Mutating a nanobody against the response regulator PleD

The nanobody covered a surface of the Planctomycetia response regulator PleD built largely from loops and helices. Acidic side chains lay there alongside exposed backbone and nonpolar patches rich in proline.

The target sequence, possibly a single domain of the protein: MTKKVLDVGNCNPDHSSLTRLLKQNFEVDVLRAHGMRDTLDLLKSGDVDLVLVNRVMDRDGASGLEIIQKMKSNPELAAVPVMMITNYEDAQQSAIEAGAEPGFGKSALTLQSTLDKLEPFLEE

The starting nanobody: QLQLVESGGGLVQAGGSMRLSCAASRNIDKVLMGWHRQAPGKQRELVAKITPLFIFYADSVKGRFTISRDNTKNTVYLQMNSLKVEDTAVYYCAAYELRTRQLYWGQGTQVTVSS

The predicted pose of the binder on its target:
Amino acid sequence: MTKKVLDVGNCNPDHSSLTRLLKQNFEVDVLRAHGMRDTLDLLKSGDVDLVLVNRVMDRDGASGLEIIQKMKSNPELAAVPVMMITNYEDAQQSAIEAGAEPGFGKSALTLQSTLDKLEPFLEE
Amino acid sequence: QLQLVESGGGLVQAGGSMRLSCAASRNIDKVLMGWHRQAPGKQRELVAKITPLFIFYADSVKGRFTISRDNTKNTVYLQMNSLKVEDTAVYYCAAYELRTRQLYWGQGTQVTVSS
């Protein structure tokens, strides 16, 4: 079954790199959002298996952590797996403390450790 | 269909301990298991969850609560130590099935912590 990944707040080049990583390693469709409202709208459809949220939204600079917090404060969305995309360790820790899964940064896209984090959510 | 049955709640004095159990009606190997709670007049909040990658605890319970699972018994536990009056709530087991994206809730078990 094809998994669906929602990529939130990444610019065009980063979205392309993430999409390439995901499609090369998993059977997935990649959906795209740019902020709080379109993320929540897509999640209400109920067809998203994993959310990847950039630390800072590409269009308006809004906080990705706020999106994670909003997801986790809603009992219907709190179970949906989410990872923050950032190289900053403090930002990753803040996301984890808000209930996200351990994420990864763009510098780690070629690492096996990144695939190991994705596999439980994207493998059949 | 996945059914969840919580047990182990009741009345306990502050500083005491209590263990909640959540028995699932079938295999939970690819199911994200967690506990939520809802105090009177408040929204339901995530307390703890087990994922394939880590175990999450809300700040208010860190160091006092421990979540664990026994996949051979299809059961998840919440060990609650050093209980405080503010831990009083209905505790709900939650199961999120990764394959189907289905979220299941138990009916809840009351935990009441008296001073």
């Amino acid at each position: 079954m094809t998994k669906k990944v929602l990529d939130v707040g990444n610019c065009n080049p980063d979205h392309s790199s993430l999409t390439r990583l995901l499609k090369q390693n998993f059977e997935v469709d990649v959906l795209r959002a740019h902020g709080m409202r379109d993320t929540l709208d897509l999640l209400k459809s109920g067809d998203v298996d994993l959310v990847l949220v950039n630390r800072v939204m590409d269009r308006d600079g809004a906080s990705g952590l706020e999106i994670i917090q909003k997801m986790k404060s809603n009992p219907e969305l709190a179970a949906v797996p989410v990872m923050m995309i950032t190289n900053y360790e403090d930002a990753q820790q803040s996301a984890i403390e808000a209930g996200a899964e351990p994420g990864f940064g763009k510098s780690a896209l070629t690492l096996q450790s990144t695939l190991d984090k994705l596999e439980p959510f994207l493998e059949e | 269909q996945l059914q969840l049955v919580e047990s182990g709640g009741g009345l306990v004095q502050a500083g005491g301990s209590m263990r909640l159990s959540c028995a699932a009606s079938r295999n939970i190997d690819k199911v994200l298991m967690g506990w939520h709670r809802q105090a009177p007049g408040k929204q339901r909040e995530l307390v703890a969850k087990i994922t394939p990658l880590f175990i999450f605890y809300a700040d208010s319970v860190k160091g006092r609560f421990t979540i664990s699972r026994d996949n051979t018994k299809n059961t998840v536990y919440l060990q609650m130590n050093s209980l405080k009056v503010e831990d009083t709530a209905v505790y709900y087991c939650a199961a999120y099935e990764l394959r189907t994206r289905q979220l299941y809730w138990g009916q809840g078990t009351q935990v009441t912590v008296s001073s």

Structures and binding changes alike were computed, not measured in the lab. Residues are numbered sequentially along each chain, not by an antibody convention. Each mutant was made from the working design, meaning the best one so far.

Y96R, in the nanobody's CDR3 loop, was predicted to impair binding severely. Tyr96 had rested against target Ala79. Arginine kept that contact, reached target Val80 and hydrogen-bonded to the backbone of target Val48. These apparent gains did not explain the result.

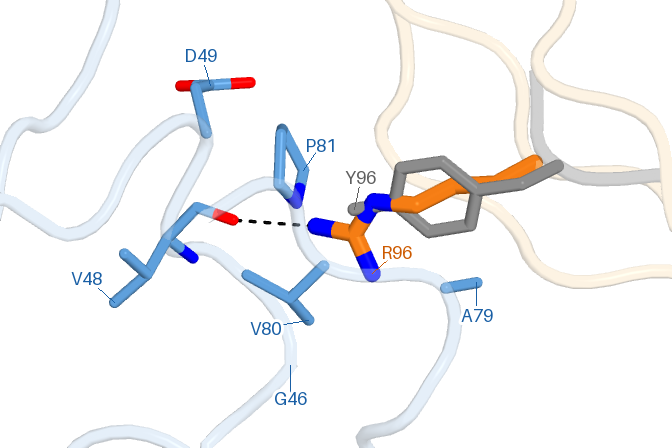
Y96R, with the old side chain gray, the new one orange and target residues, including Val48, Ala79 and Val80, blue. Here and below, any dashes link polar atoms that lie close in one sampled model; only those that persist from model to model count as bonds in the text.

With F56Y+R101N, predicted affinity fell sharply. Phe56 in CDR2 had lain against target Glu97 and Gly99, while Arg101 in CDR3 had formed salt bridges with target Asp47 and Asp49. The mutant could not be placed reliably. Losing the positive charge was a plausible cause, but the two mutations were not separated.

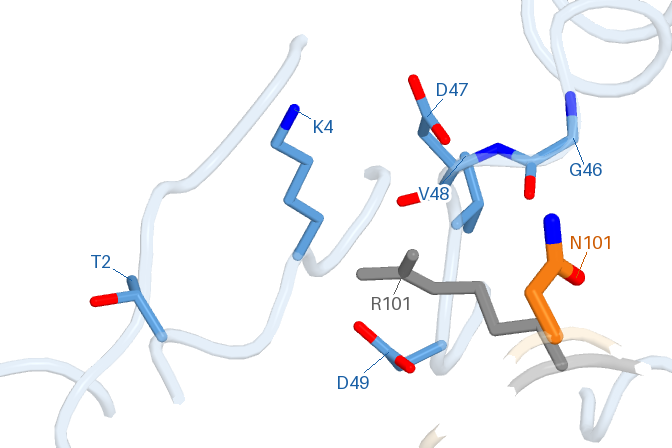
R101N, overlaid on the earlier pose, near target Asp47, Val48 and Asp49.

F56W was predicted to improve binding and entered the working design. Tryptophan kept the contacts with target Glu97 and Gly99 and added hydrogen bonding to the backbone of Ile96 and Glu97, although nanobody Phe54 lost touch with target Ala100. Unlike phenylalanine, tryptophan has a ring NH that can donate to a backbone carbonyl, which may have helped.

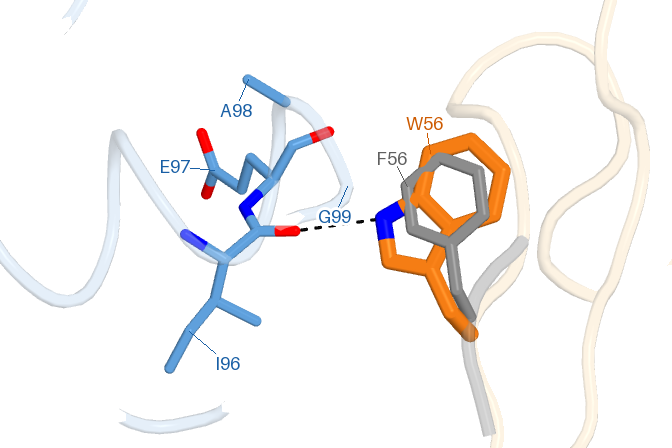
F56W beside target Ile96, Glu97 and Gly99.

L53D, in CDR2, made predicted binding much weaker. Leu53 had nestled among target Pro102, Lys117 and Phe121, whereas aspartate only grazed Asp116 and Pro120. A short, charged side chain probably suited this largely nonpolar patch poorly, since a carboxylate is costly to strip of water.

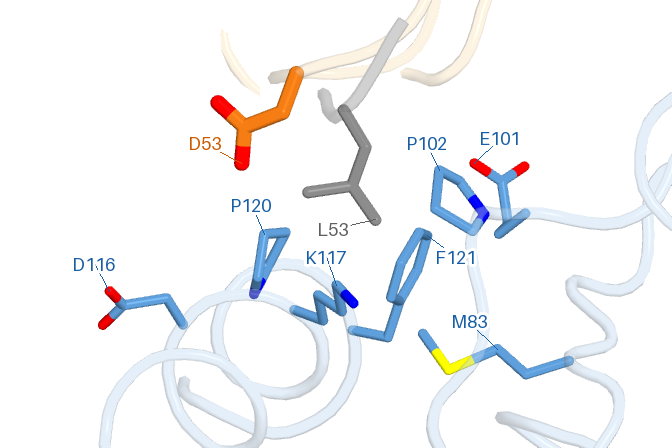
L53D among target Pro102, Asp116, Lys117, Pro120 and Phe121.

Y96Q was predicted to be strongly deleterious. Tyrosine had touched target Ala79, and the glutamine mutant gave no dependable complex to inspect. The flexible amide may have replaced the ring's packing poorly.

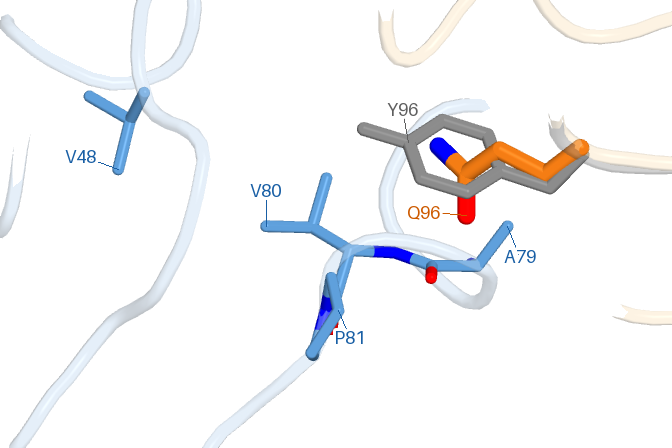
Y96Q, overlaid on the earlier pose, near target Ala79 and Val80.

For L32R+F54D, predicted affinity dropped steeply. Leu32 in CDR1 had brushed target Ala79 and Pro81, and Phe54 in CDR2 had covered target Ile96, Glu101 and Pro102. The mutant's placement was uncertain. Arginine near a nonpolar patch or aspartate near Glu101 could each have been responsible.

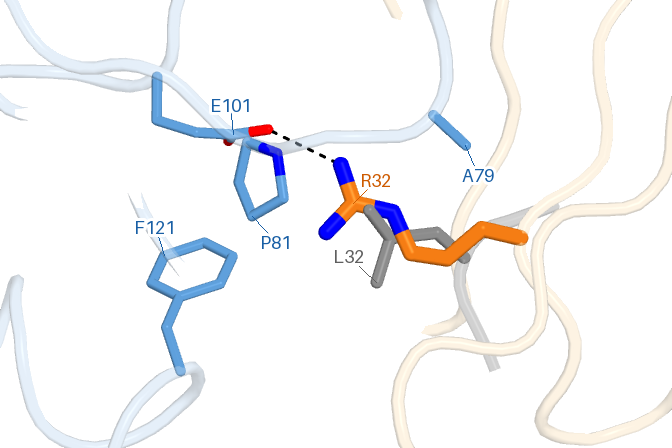
L32R near target Ala79, Pro81 and Phe121.

For F54S+R99S, predicted affinity rose, and both mutations were carried forward. Ser54 traded the ring's packing for a hydrogen bond to target Glu101. In CDR3, Arg99 had only skimmed target Lys3, and serine stayed similarly peripheral, near Met1 and Lys3. Elsewhere, nanobody Leu32 settled onto target Pro81 and Phe121, and nanobody His36 onto target Pro75. Nanobody Lys49 moved away from the like charge of target Lys72, while Trp56 lost its packing against target Glu97. The nanobody seemed to have reseated itself, though neither mutation could be credited alone.

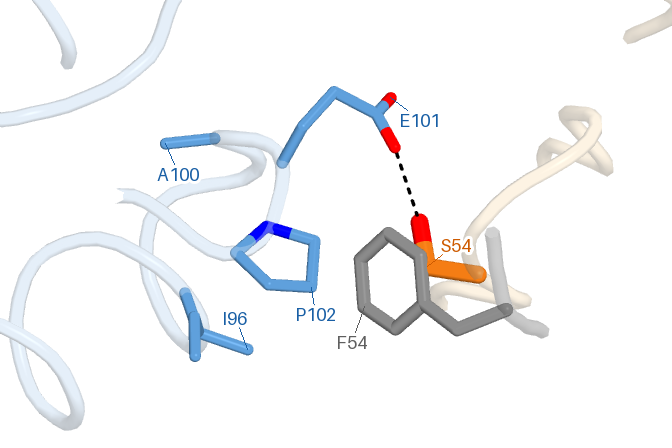
F54S beside target Ile96, Glu101 and Pro102.

R101Q+L103D, both in CDR3, was predicted to impair binding greatly. Arg101 had paired with target Asp47 and Asp49 and hydrogen-bonded to the backbone of Thr2, while Leu103 had leaned on target Glu76. No trustworthy arrangement emerged for the mutant. Removing a positive charge and adding a negative one probably both worked against this acidic surface, in unknown shares.

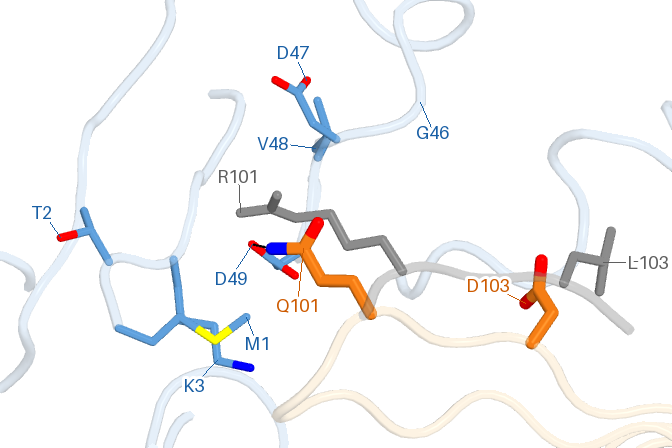
R101Q+L103D, with target Thr2, Asp47 and Asp49.

Predicted binding was far weaker for L53Q+R101Y. This mutant, whose orientation was unresolved, replaced both the leucine against target Pro102 and Phe121 and the arginine paired with target Asp47 and Asp49. Glutamine is polar and tyrosine uncharged, so either mismatch might have sufficed.

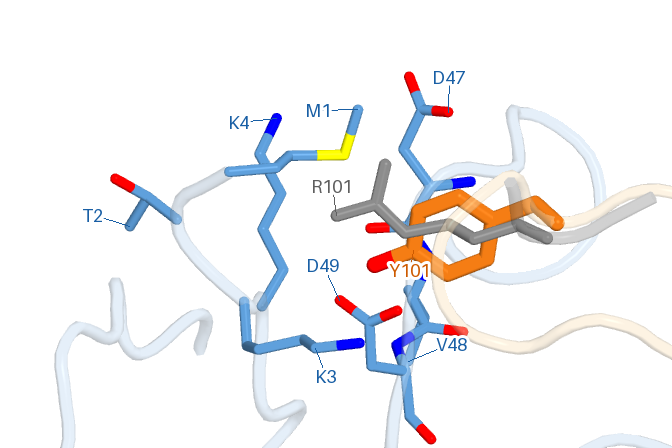
R101Y, overlaid on the earlier pose, near target Thr2, Asp47 and Asp49.

L53F+S54A was predicted to be highly deleterious, and its contacts could not be read with confidence. Phenylalanine may have been too bulky for leucine's place beside target Pro102 and Phe121. Alternatively, alanine's inability to keep serine's side-chain hydrogen bond to target Glu101 may have mattered.

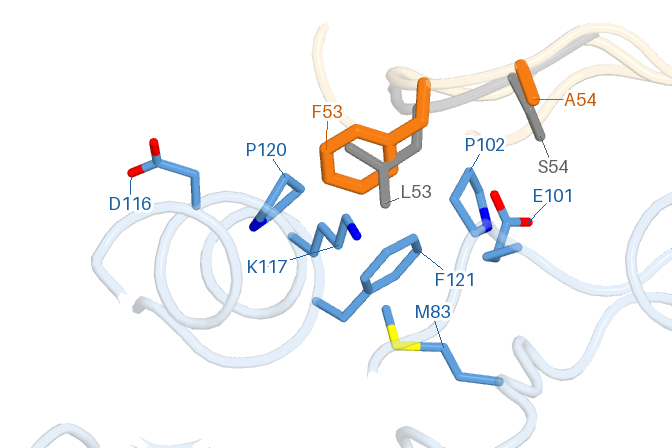
L53F+S54A near target Glu101, Pro102 and Phe121.

With R101I, predicted affinity fell a long way. Isoleucine could not replace the salt bridges to target Asp47 and Asp49, and no convincing complex was found. This single mutation showed that Arg101 mattered in its own right, most likely through its charge and hydrogen bonding.

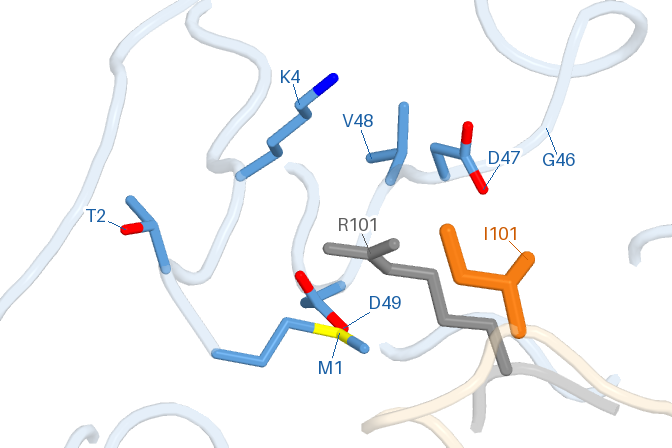
R101I, overlaid on the earlier pose, near target Thr2, Asp47 and Asp49.

L103I was predicted to weaken binding greatly. Leucine had lain against target Glu76, but isoleucine made no consistent contact. Nanobody Leu32, His36 and Lys49 also lost their packing against target Phe121, Pro75 and Gly99, respectively, and Lys49 again approached target Lys72. Moving a branch closer to the backbone apparently disturbed the fit well beyond the mutated site.

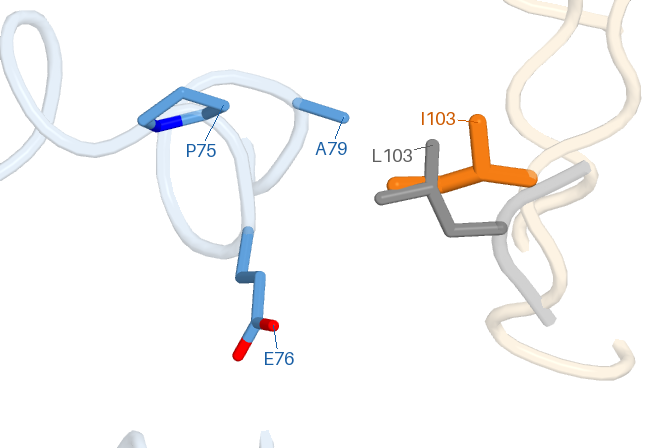
L103I beside target Pro75, Glu76 and Ala79.

W56Y was predicted to be roughly neutral, and the working design kept tryptophan. Tyrosine preserved the packing against target Ala98 and Gly99 but lacked the hydrogen bond to the Glu97 backbone, suggesting that this bond was dispensable here. Nanobody Lys49 shifted as it had with L103I, so that shift alone was unlikely to explain the isoleucine result.

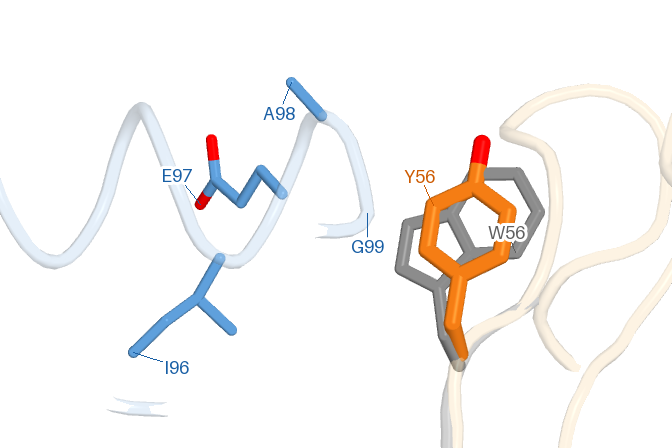
W56Y beside target Glu97, Ala98 and Gly99.

Y96R, now made alongside F56W+F54S+R99S, was predicted to improve binding and was retained. Like the tyrosine it replaced, arginine touched target Ala79 and Val80, and it added a hydrogen bond to the Val48 backbone. Nanobody Arg101 gained contact with target Met1 and lost its salt bridge to Asp47. Arg96 had made the same contacts when it fared so badly in the starting design, so they did not explain the reversal. The intervening mutations had perhaps seated the nanobody in a way that accommodated it.

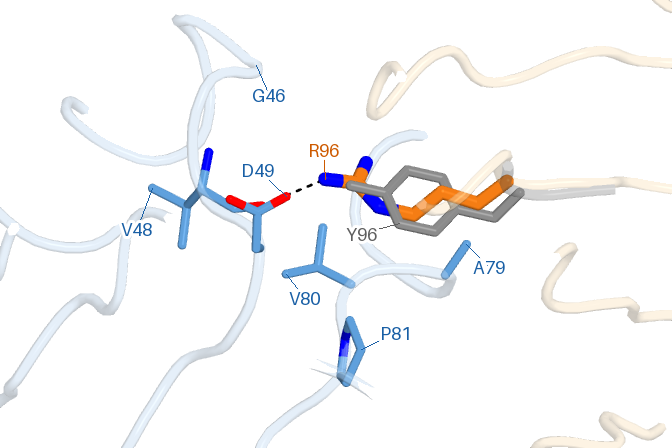
Y96R near target Val48, Asp49, Ala79 and Val80.

R96P made predicted binding much weaker and left the nanobody without a well-defined position. Proline could supply neither arginine's reach toward target Ala79 and Val80 nor its hydrogen bond to Val48. Its ring may also have distorted the base of CDR3.

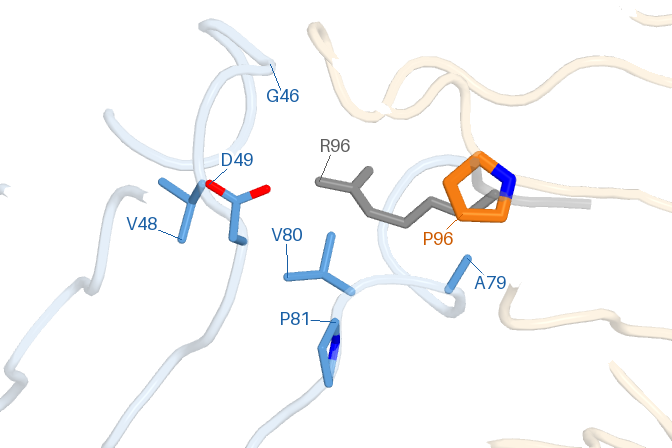
R96P near target Val48, Ala79 and Val80.

S99D left predicted affinity about unchanged, and serine stayed. Both side chains only brushed target Met1 and Lys3. Aspartate formed no salt bridge with the lysine, consistent with a position at the rim of the interface.

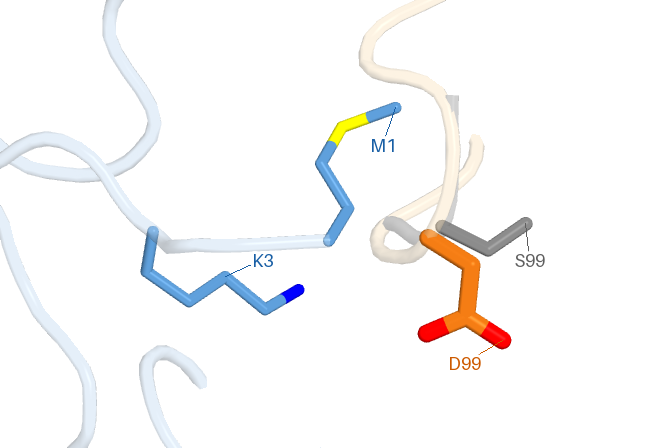
S99D near target Met1 and Lys3.

L53K was predicted to impair binding severely. Leucine had been in contact with target Pro102, Lys117, Pro120 and Phe121, whereas the mutant had no reliable placement. Since aspartate had also fared badly, the patch probably disfavored charge of either sign.

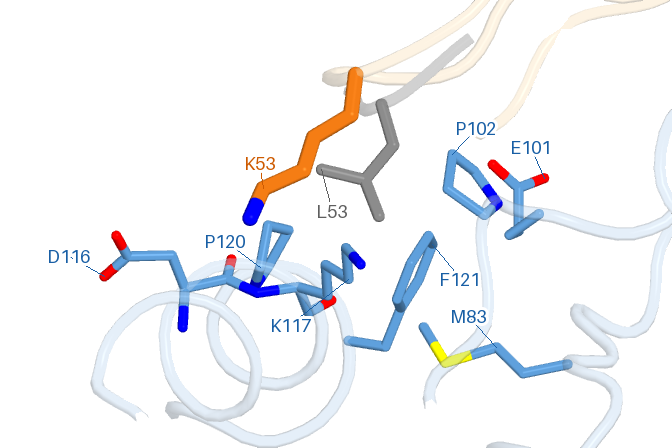
L53K, overlaid on the earlier pose, among target Pro102, Lys117, Pro120 and Phe121.

The best design overall carried F54S+F56W+Y96R+R99S. Its predicted binding was far stronger than the starting nanobody's, and its interface was modelled with confidence.

Its sequence: QLQLVESGGGLVQAGGSMRLSCAASRNIDKVLMGWHRQAPGKQRELVAKITPLSIWYADSVKGRFTISRDNTKNTVYLQMNSLKVEDTAVYYCAARELSTRQLYWGQGTQVTVSS

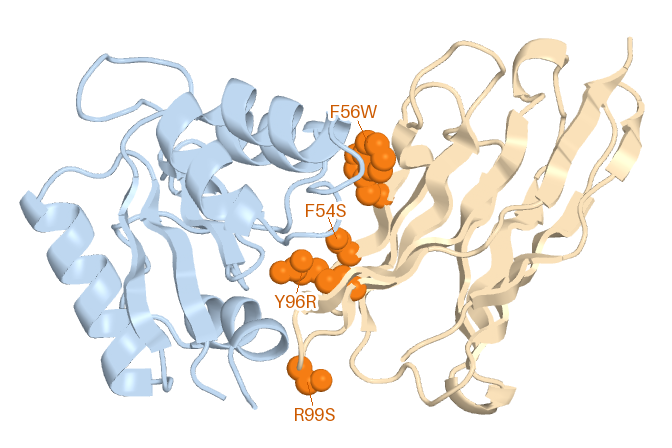
The final complex, with the target pale blue, the nanobody pale orange and the mutated side chains as orange spheres.

Against this target, the predictions favored leucine at nanobody position 53, on the patch around target Pro102 and Phe121, and arginine at 101, facing target Asp47 and Asp49. They also favored leucine at 103, against target Glu76, and a large aromatic residue, tryptophan or tyrosine, at 56 over target Gly99. Serine at 54, bonded to target Glu101, was favored together with Ser99, although position 99 also accepted aspartate. Arginine at 96 was predicted to be beneficial only with the other retained mutations present. The changes to avoid were charge at 53, loss of arginine at 101, glutamine or proline at 96, and even a swap as modest as isoleucine at 103.